The binder, an antibody Fv, covers a surface made of a lysine-rich helix, several strands and their neighboring loops, and an acidic tail. This surface belongs to a peptidase S12 Pab87-related C-terminal domain-containing protein from Roseivirga.

Target: MKTNQKQQTIRVSLFTLIAIALFQFGGQAQSKQEQGITVPKKTMKAYVGSYEMQKDTFLKIEIEKNNLQAVGPDEKVYELVPITNSRFFLKAFGVDIEFVKNDKDKITKLLMIREDGQQLEAIRVDED

Starting design: VH: QITLKESGPTLVKPTQTLTLTCTVSGFKLSLEAMHWIRQPPGKALEWLGVIYVNGKKYYNAAFMSRLTITKDNSKNQVVLTMNNMDPVDTATYYCAREKDEILAAAYWGQGTLVTVSS VL: DIQMTQSPSSLSASVGDRVTITCKASQDIGEELAWYQQKPGKAPKLLIYDASNRATGVPDRFSGSGYGTDFTFTISSLQPEDIATYFCQQYYEDPRTFGQGTKLEIK

Folding the sequences together gives this model.
Amino acid sequence: MKTNQKQQTIRVSLFTLIAIALFQFGGQAQSKQEQGITVPKKTMKAYVGSYEMQKDTFLKIEIEKNNLQAVGPDEKVYELVPITNSRFFLKAFGVDIEFVKNDKDKITKLLMIREDGQQLEAIRVDED
Amino acid sequence: QITLKESGPTLVKPTQTLTLTCTVSGFKLSLEAMHWIRQPPGKALEWLGVIYVNGKKYYNAAFMSRLTITKDNSKNQVVLTMNNMDPVDTATYYCAREKDEILAAAYWGQGTLVTVSS
Amino acid sequence: DIQMTQSPSSLSASVGDRVTITCKASQDIGEELAWYQQKPGKAPKLLIYDASNRATGVPDRFSGSGYGTDFTFTISSLQPEDIATYFCQQYYEDPRTFGQGTKLEIK
Repeated sequence: MKTNQKQQTIRVSLFTLIAIALFQFGGQAQSKQEQGITVPKKTMKAYVGSYEMQKDTFLKIEIEKNNLQAVGPDEKVYELVPITNSRFFLKAFGVDIEFVKNDKDKITKLLMIREDGQQLEAIRVDED
Repeated sequence: QITLKESGPTLVKPTQTLTLTCTVSGFKLSLEAMHWIRQPPGKALEWLGVIYVNGKKYYNAAFMSRLTITKDNSKNQVVLTMNNMDPVDTATYYCAREKDEILAAAYWGQGTLVTVSS
Repeated sequence: DIQMTQSPSSLSASVGDRVTITCKASQDIGEELAWYQQKPGKAPKLLIYDASNRATGVPDRFSGSGYGTDFTFTISSLQPEDIATYFCQQYYEDPRTFGQGTKLEIK
């Protein structure tokens, strides 16, 4: 009887899908360093934008002072801890965010990378 | 097409509270930082404040005791409230949005002139 | 707060002249400086961002340079439609601040 309700809950949000994955790797997510490296503000400004994970599901990358943050469709803000100039730890969900350039040195997407190696791709969109 | 439009009263008496609304279209307000700037006639631009996507607000210290910026993402509206208006507050008031990667204000409303007099 | 000091406050030049406007920040702002053009009765228009980058659709005669505290805006060959007031603005930190403007006239 009750499997029909799972279809509706799957469409709730990106962070619901990430939360399901994180419960299986809770101990591993805690091994990431709290204090990230310093990334140049100019580099981080290039990452600011909207990224579509699936239809109508967006992750907004924004900067406040010298920190990158992710804003989900729920309008909640999540801290990004820098690992490298292009790789950040999404602390709330224990996954990495990797910003990816094309051949013309433009940021065109990001990858959300789980510790088991699974990846979700979010394509940069122009809201302008 | 991205548009920003300021609306509200054009004449305010001294001591009254000014409320201006910036109505936006062509983008999701929930994804963008919004600024208020004013310009007294013949004078320099004055930055008033910002509301960021996370709801944090920063105000110019000269106006901080009199300013409130709020937003309603579902209505595509950003609201400026300025208490205790004085004739020196006569200015054109603009709302503005940053452009991604640039962070400087690239999209401006047409502005609305607010005159403060008896 | 970071103060932006712009000079000159007004300038007259002939069509075809090279025009230079300067902006000085009271502290190091790196490259986070914009130049705006404002025509009478209009909102400001972004011309230059990050000190030296032209915004989309801005003619090549407009340029900027500088880093730290000293910034320069140049119109290489003044055109009649360039009559406006020009402002610099820092966005390195809040509160954002503007220069007092340079009124440019054709003589």

All structures and binding effects here are model predictions, not experimental findings. Numbering is sequential along each chain. Binder residues are marked heavy or light, and unmarked residues are the target's. Each variant is made from and compared with the reference, the best design so far.

Problem: Heavy K28, in CDR-H1, only grazes the target's F58. What does heavy K28->R do?

Solution: The variant is more likely to bind, by the model, and becomes the reference. The arginine rests against F58 and makes a salt bridge and a backbone hydrogen bond with E127. Its broad, charged tip probably suits a site offering both an aromatic ring and an acid.

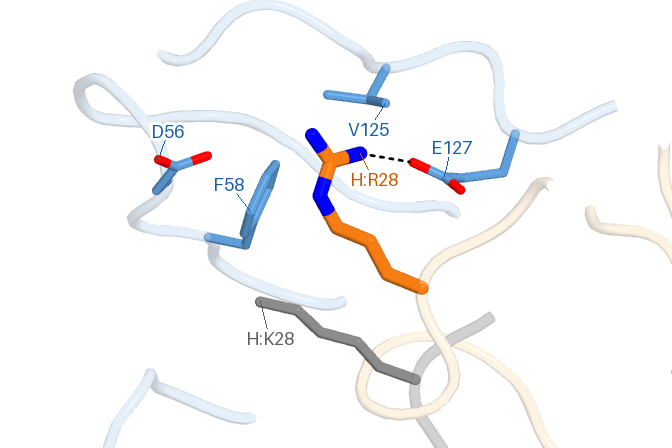
Heavy K28->R is shown near F58 and E127, with the old side chain gray, the new one orange and target residues blue. The close-ups each come from a single predicted structure, whose polar contacts are dashed; the discussion ignores those that don't recur across predictions.

Problem: Heavy V53, in CDR-H2, lies against K60 and V71, while light Y92, in CDR-L3, brushes K41. How does heavy V53->Y / light Y92->D fare?

Solution: By the model, binding is far less likely. No reliable pose emerges, so contacts cannot explain the loss. Tyrosine may be too bulky for the valine's place, but neither mutation is tested alone.

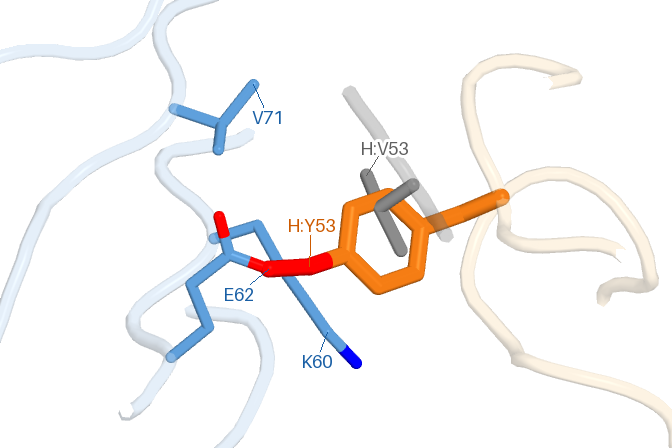
Heavy V53->Y is shown with K60, E62 and V71.

Problem: Heavy L103, in CDR-H3, leans on K45, and light Y92 skims K41. What follows from heavy L103->Q / light Y92->A?

Solution: This pair is also far less likely to bind, and the model cannot place it with confidence. A polar glutamine might sit poorly against the hydrocarbon stem of K45, though there are no contacts to confirm this.

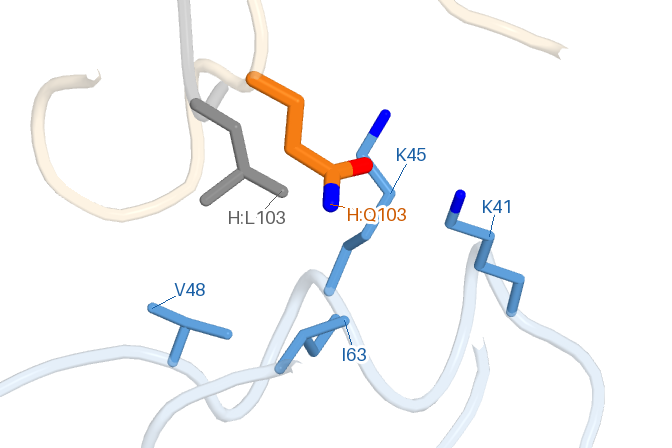
Heavy L103->Q appears among K41, K45, V48 and I63.

Problem: Heavy E32, in CDR-H1, forms a salt bridge with K60 but lies near the like-charged E127. Heavy A33 has no steady contact, and heavy N54, in CDR-H2, touches V71 and V77. What about heavy E32->Y / heavy A33->V / heavy N54->G?

Solution: The model finds this variant far more likely to bind, and all three mutations carry forward. The tyrosine lies against E127, the valine grazes E62, and the glycine makes a backbone hydrogen bond to E62. Heavy V53 gains a similar bond and heavy Y52 settles on E62 and E64, although heavy K56 loses its salt bridge to E64. Less repulsion and a closer fit of CDR-H2 may both contribute.

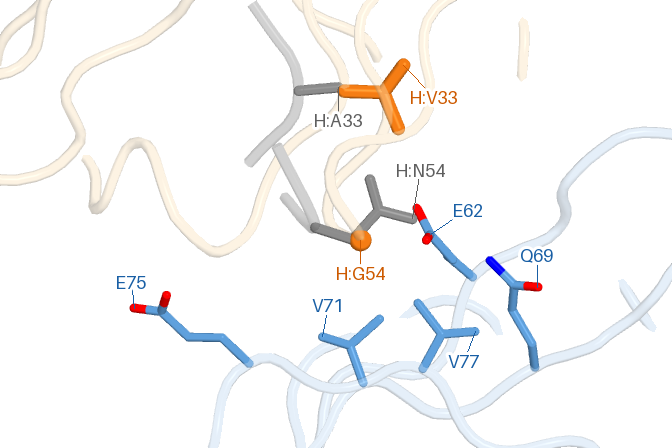
Heavy N54->G / heavy A33->V is shown with E62, V71 and V77.

Problem: In CDR-H3, heavy K99 pairs with E127. Heavy D100 touches V48 and G49, forms a salt bridge with K60, and has a backbone hydrogen bond to the like-charged E127. How does heavy K99->R / heavy D100->N compare?

Solution: The modelled likelihood of binding is about the same, so the reference stays. The arginine pairs with D128, while the asparagine keeps V48 and G49 and hydrogen-bonds to K60. Relief from repulsion may offset the lost K60 salt bridge.

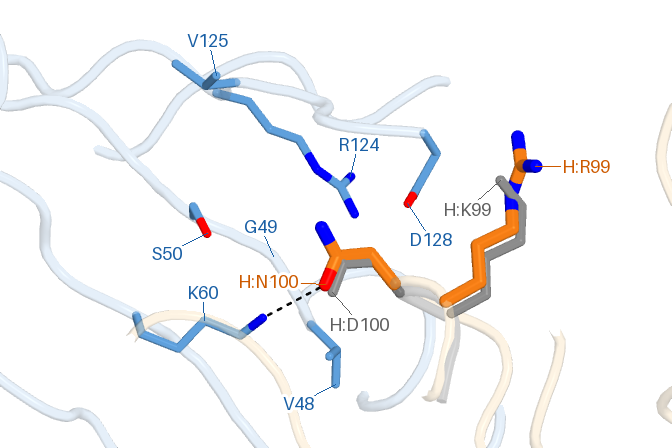
Heavy D100->N / heavy K99->R is drawn with V48, G49, K60 and D128.

Problem: Light E32, in CDR-L1, forms salt bridges with K41 and K45, and light E93, in CDR-L3, has no steady partner. What is the effect of light E32->D / light E93->D?

Solution: Binding becomes more likely, by the model, and this is the new reference. Light D32 keeps both bridges, light D93 gains one with K65, and light Y92 adds a backbone hydrogen bond to N66. Charge is unchanged, so the shorter acids presumably fit these lysines better, though their separate shares are unknown.

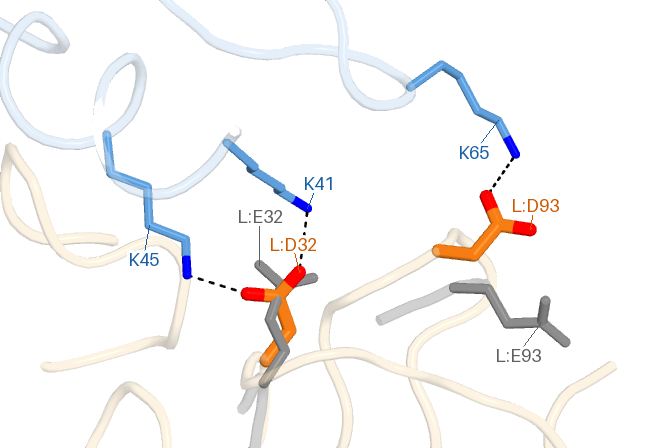
Light E32->D / light E93->D is shown with K41, K45 and K65.

Problem: Heavy Y58, in CDR-H2, hydrogen-bonds to E64 and lies along E64 and K65. Heavy K99 now touches D128. What does heavy Y58->L / heavy K99->D do?

Solution: It leaves the design far less likely to bind, by the model. The leucine has no steady contact, the aspartate sits near D128, and heavy G54 loses its bond to E62. Lost tyrosine contacts and repulsion from the acidic tail are both plausible causes.

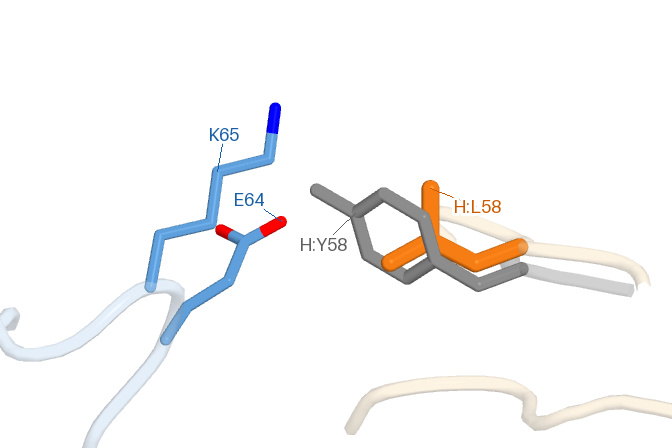
Heavy Y58->L appears with E64 and K65.

Problem: Heavy R28 engages F58 and E127, heavy G54 bonds to E62, and heavy Y107, in CDR-H3, just reaches D128. How does heavy R28->G / heavy G54->N / heavy Y107->F fare?

Solution: The model rates it less likely to bind. The glycine loses the arginine's contacts, and the phenylalanine only brushes E127. The asparagine keeps the E62 bond and adds contacts with E64, V71 and V77. Given the arginine's earlier benefit on its own, its removal is the likeliest cause.

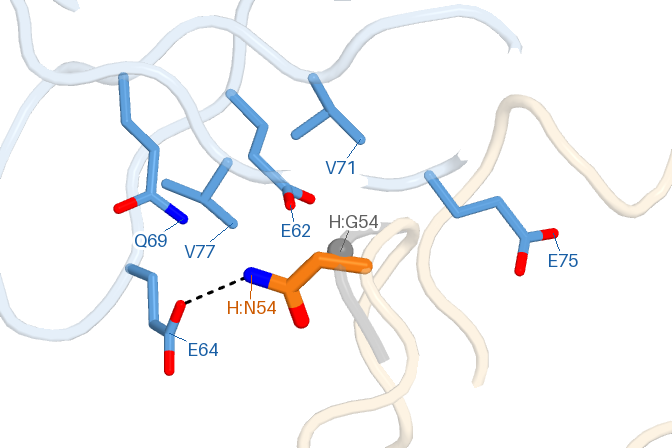
Heavy G54->N is drawn with E62, E64, V71 and V77.

Problem: Heavy Y52, in CDR-H2, rests on E62 and E64. What happens with heavy Y52->I?

Solution: Binding is less likely, by the model. Isoleucine touches the same two residues, but heavy R28 loses E127 while salt bridges form elsewhere. Replacing a flat ring with a branched side chain may shift how the loops sit; the local contacts alone do not explain the result.

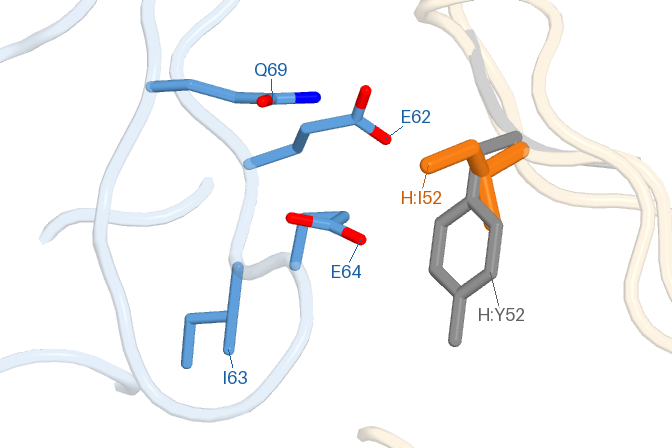
Heavy Y52->I is shown with E62, I63, E64 and Q69.

Problem: Heavy G54 has its backbone bond to E62, and heavy Y58 contacts E64 and K65. What comes of heavy G54->P / heavy Y58->Q?

Solution: This variant is predicted to be less likely to bind. Proline meets V71 and V77, but both backbone bonds to E62 disappear, and glutamine finds no steady partner. Proline's rigid backbone, which lacks an amide hydrogen, may disturb the loop, and the missing tyrosine may add to the cost.

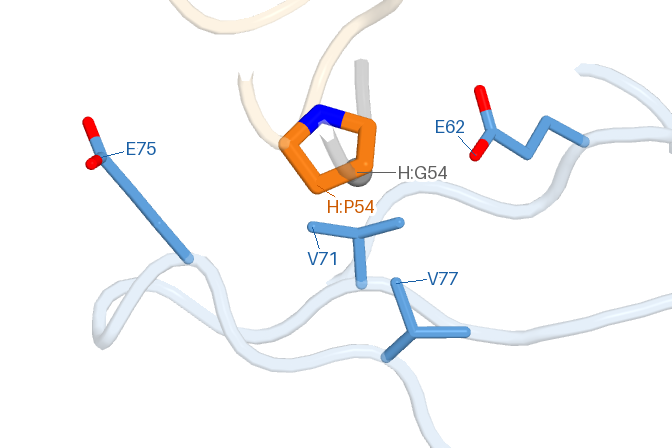
Heavy G54->P appears with E62, V71, E75 and V77.

Problem: Heavy L103 now sits against K45 and I63. How does heavy L103->F compare?

Solution: By the model, it is far less likely to bind. The ring keeps both contacts and adds V48, yet heavy R28 loses its hold on E127. The larger side chain may fit only by displacing the binder.

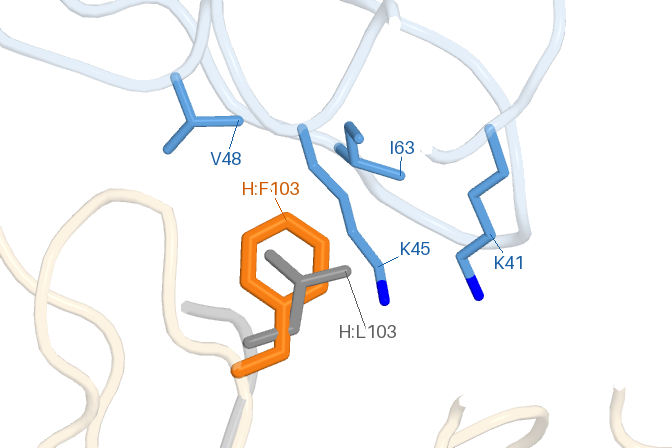
Heavy L103->F is drawn among K41, K45, V48 and I63.

Problem: Heavy L31, in CDR-H1, touches F58 and has a backbone bond to K60. Heavy V53 contacts K60, E62 and V71, and light D32 pairs with K41 and K45. What about heavy L31->D / heavy V53->I / light D32->I?

Solution: The model makes binding far less likely. The aspartate trades the leucine's contacts for a hydrogen bond to S50, heavy I53 keeps the valine's partners, and light I32 loses both salt bridges. Placing charge beside F58 and removing it beside the lysines probably both hurt.

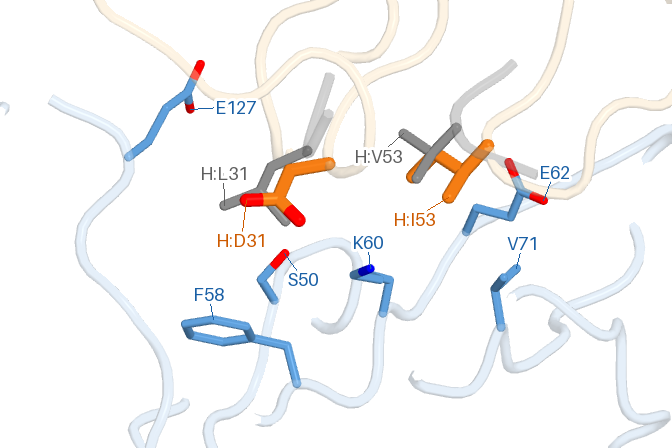
Heavy V53->I / heavy L31->D is shown with S50, F58, K60, E62 and V71.

Problem: Heavy D100 touches V48 and G49 and pairs with K60, close to the like-charged D128. Light D32 bridges K41 and K45. What does heavy D100->M / light D32->E do?

Solution: The result is far less likely to bind, by the model. Methionine contacts G49 and E127 but cannot pair with K60, and heavy R28 moves from F58 and E127 to D128. The glutamate keeps both bridges. Leaving K60 without its polar partner seems the larger cost, though the longer acid may contribute.

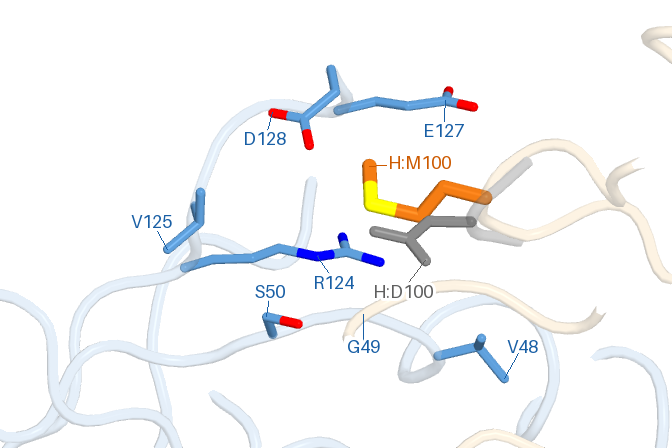
Heavy D100->M appears with V48, G49, E127 and D128.

Problem: Heavy Y58 contacts E64 and K65. Heavy E101, in CDR-H3, lies against K45 and A46 and forms a salt bridge with R124. How does heavy Y58->W / heavy E101->Y fare?

Solution: Its modelled chance of binding is far lower. Tryptophan still hydrogen-bonds to E64 and touches K65, whereas the new tyrosine only skims K45, V48 and R124. Heavy R28 also loses E127. The broken R124 bridge is a likely cause, though it is not isolated.

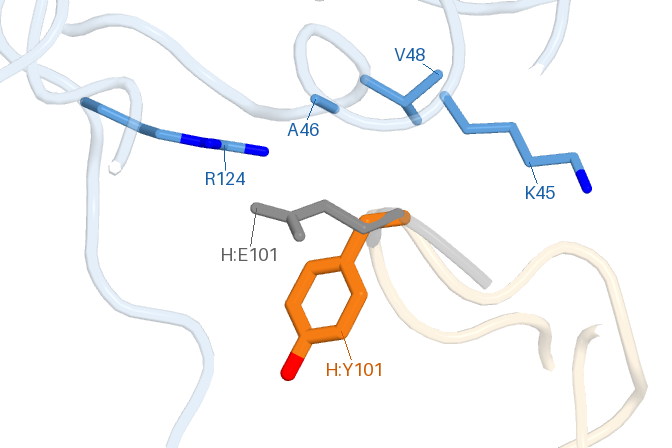
Heavy E101->Y is drawn with K45, A46, V48 and R124.

Problem: Light Y91, in CDR-L3, makes glancing contact with K41 and K45. What follows from light Y91->Q?

Solution: The variant is about as likely to bind, by the model, and is not kept. Glutamine just grazes K41, suggesting that the ring adds little at this interface.

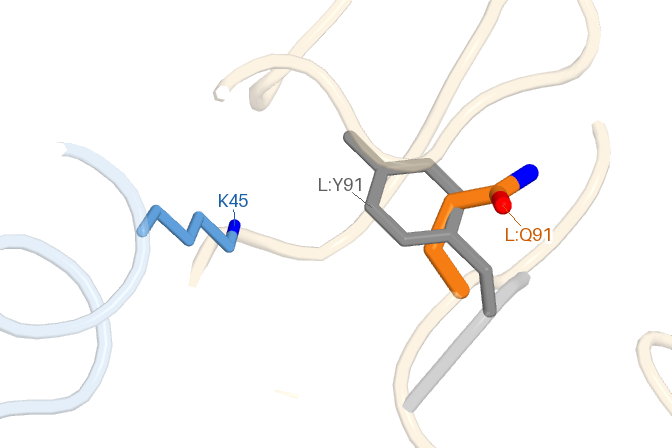
Light Y91->Q is shown with K45.

Problem: Heavy Y58 contacts E64 and K65, heavy E101 pairs with R124, and light D32 pairs with K41 and K45. What is the effect of heavy Y58->H / heavy E101->Y / light D32->W?

Solution: In the model, binding becomes far less likely. Histidine keeps E64 but loses K65, tyrosine makes a backbone hydrogen bond to K45, and tryptophan lies across K41, K42 and K45. Both acids' salt bridges are gone, and aromatic contact apparently does not replace them.

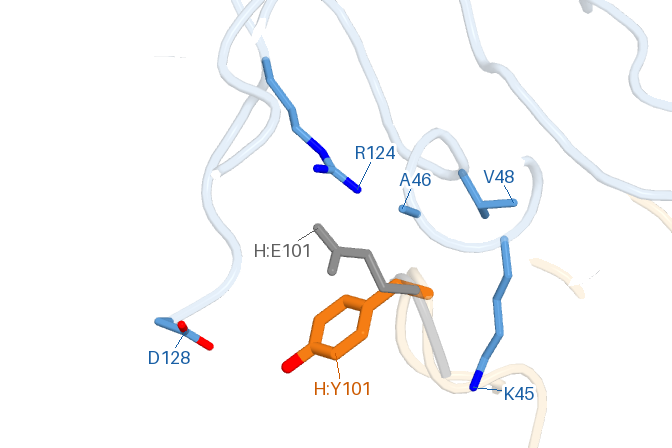
Heavy E101->Y appears with K45, A46, V48, R124 and D128.

Problem: Light Y92 makes a backbone hydrogen bond to N66. What happens with light Y92->G?

Solution: The predicted likelihood of binding hardly changes, and the reference stays. Glycine keeps the bond, which needs no side chain. This hints that the heavy mutations drove the earlier losses involving light Y92, although aspartate or alanine need not behave like glycine.

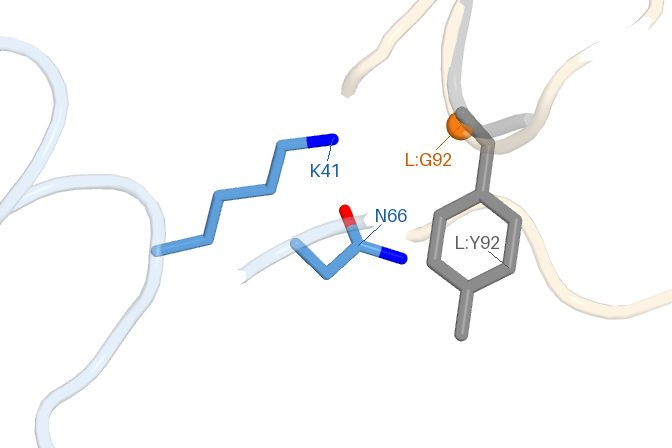
Light Y92->G is drawn with K41 and N66.

The best design overall carries heavy K28->R / heavy E32->Y / heavy A33->V / heavy N54->G / light E32->D / light E93->D. By the model, it is far more likely to bind than the start, and its interface is predicted with confidence.

Final design: VH: QITLKESGPTLVKPTQTLTLTCTVSGFRLSLYVMHWIRQPPGKALEWLGVIYVGGKKYYNAAFMSRLTITKDNSKNQVVLTMNNMDPVDTATYYCAREKDEILAAAYWGQGTLVTVSS VL: DIQMTQSPSSLSASVGDRVTITCKASQDIGEDLAWYQQKPGKAPKLLIYDASNRATGVPDRFSGSGYGTDFTFTISSLQPEDIATYFCQQYYDDPRTFGQGTKLEIK

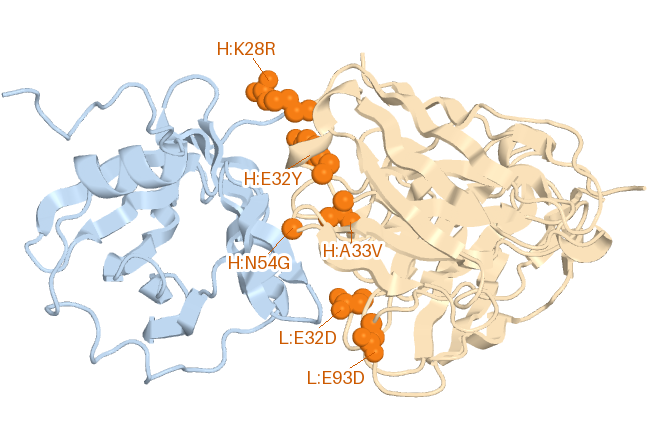
The final complex shows the target in pale blue and the binder in pale orange, with side chains that differ from the start as orange spheres.

The predictions favor a binder that matches this target's charges patch by patch. Acids at light 31, 32 and 50 face K41, K42 and K45, while those at light 93, heavy 100 and heavy 101 meet K65, K60 and R124, respectively. Aspartate is preferred at light 32 and 93 as a pair. The acidic tail suits arginine at heavy 28, alongside a neutral tyrosine at heavy 32 and basic residues at heavy 97 and 99.

Between these patches, the favored design has leucine at heavy 31 against F58 and at heavy 103 against K45 and I63. Tyrosines at heavy 52 and 58 cover E62, E64 and K65, while valine and glycine at heavy 53 and 54 make backbone bonds to E62. The rings at light 91 and 92 each appear dispensable.

The predictions argue against phenylalanine at heavy 103 and isoleucine at heavy 52. With less certainty, because the mutations come in groups, they also discourage replacing the paired acids with hydrophobic or aromatic residues, adding acid near the tail, and placing a large ring at heavy 53 or proline at heavy 54.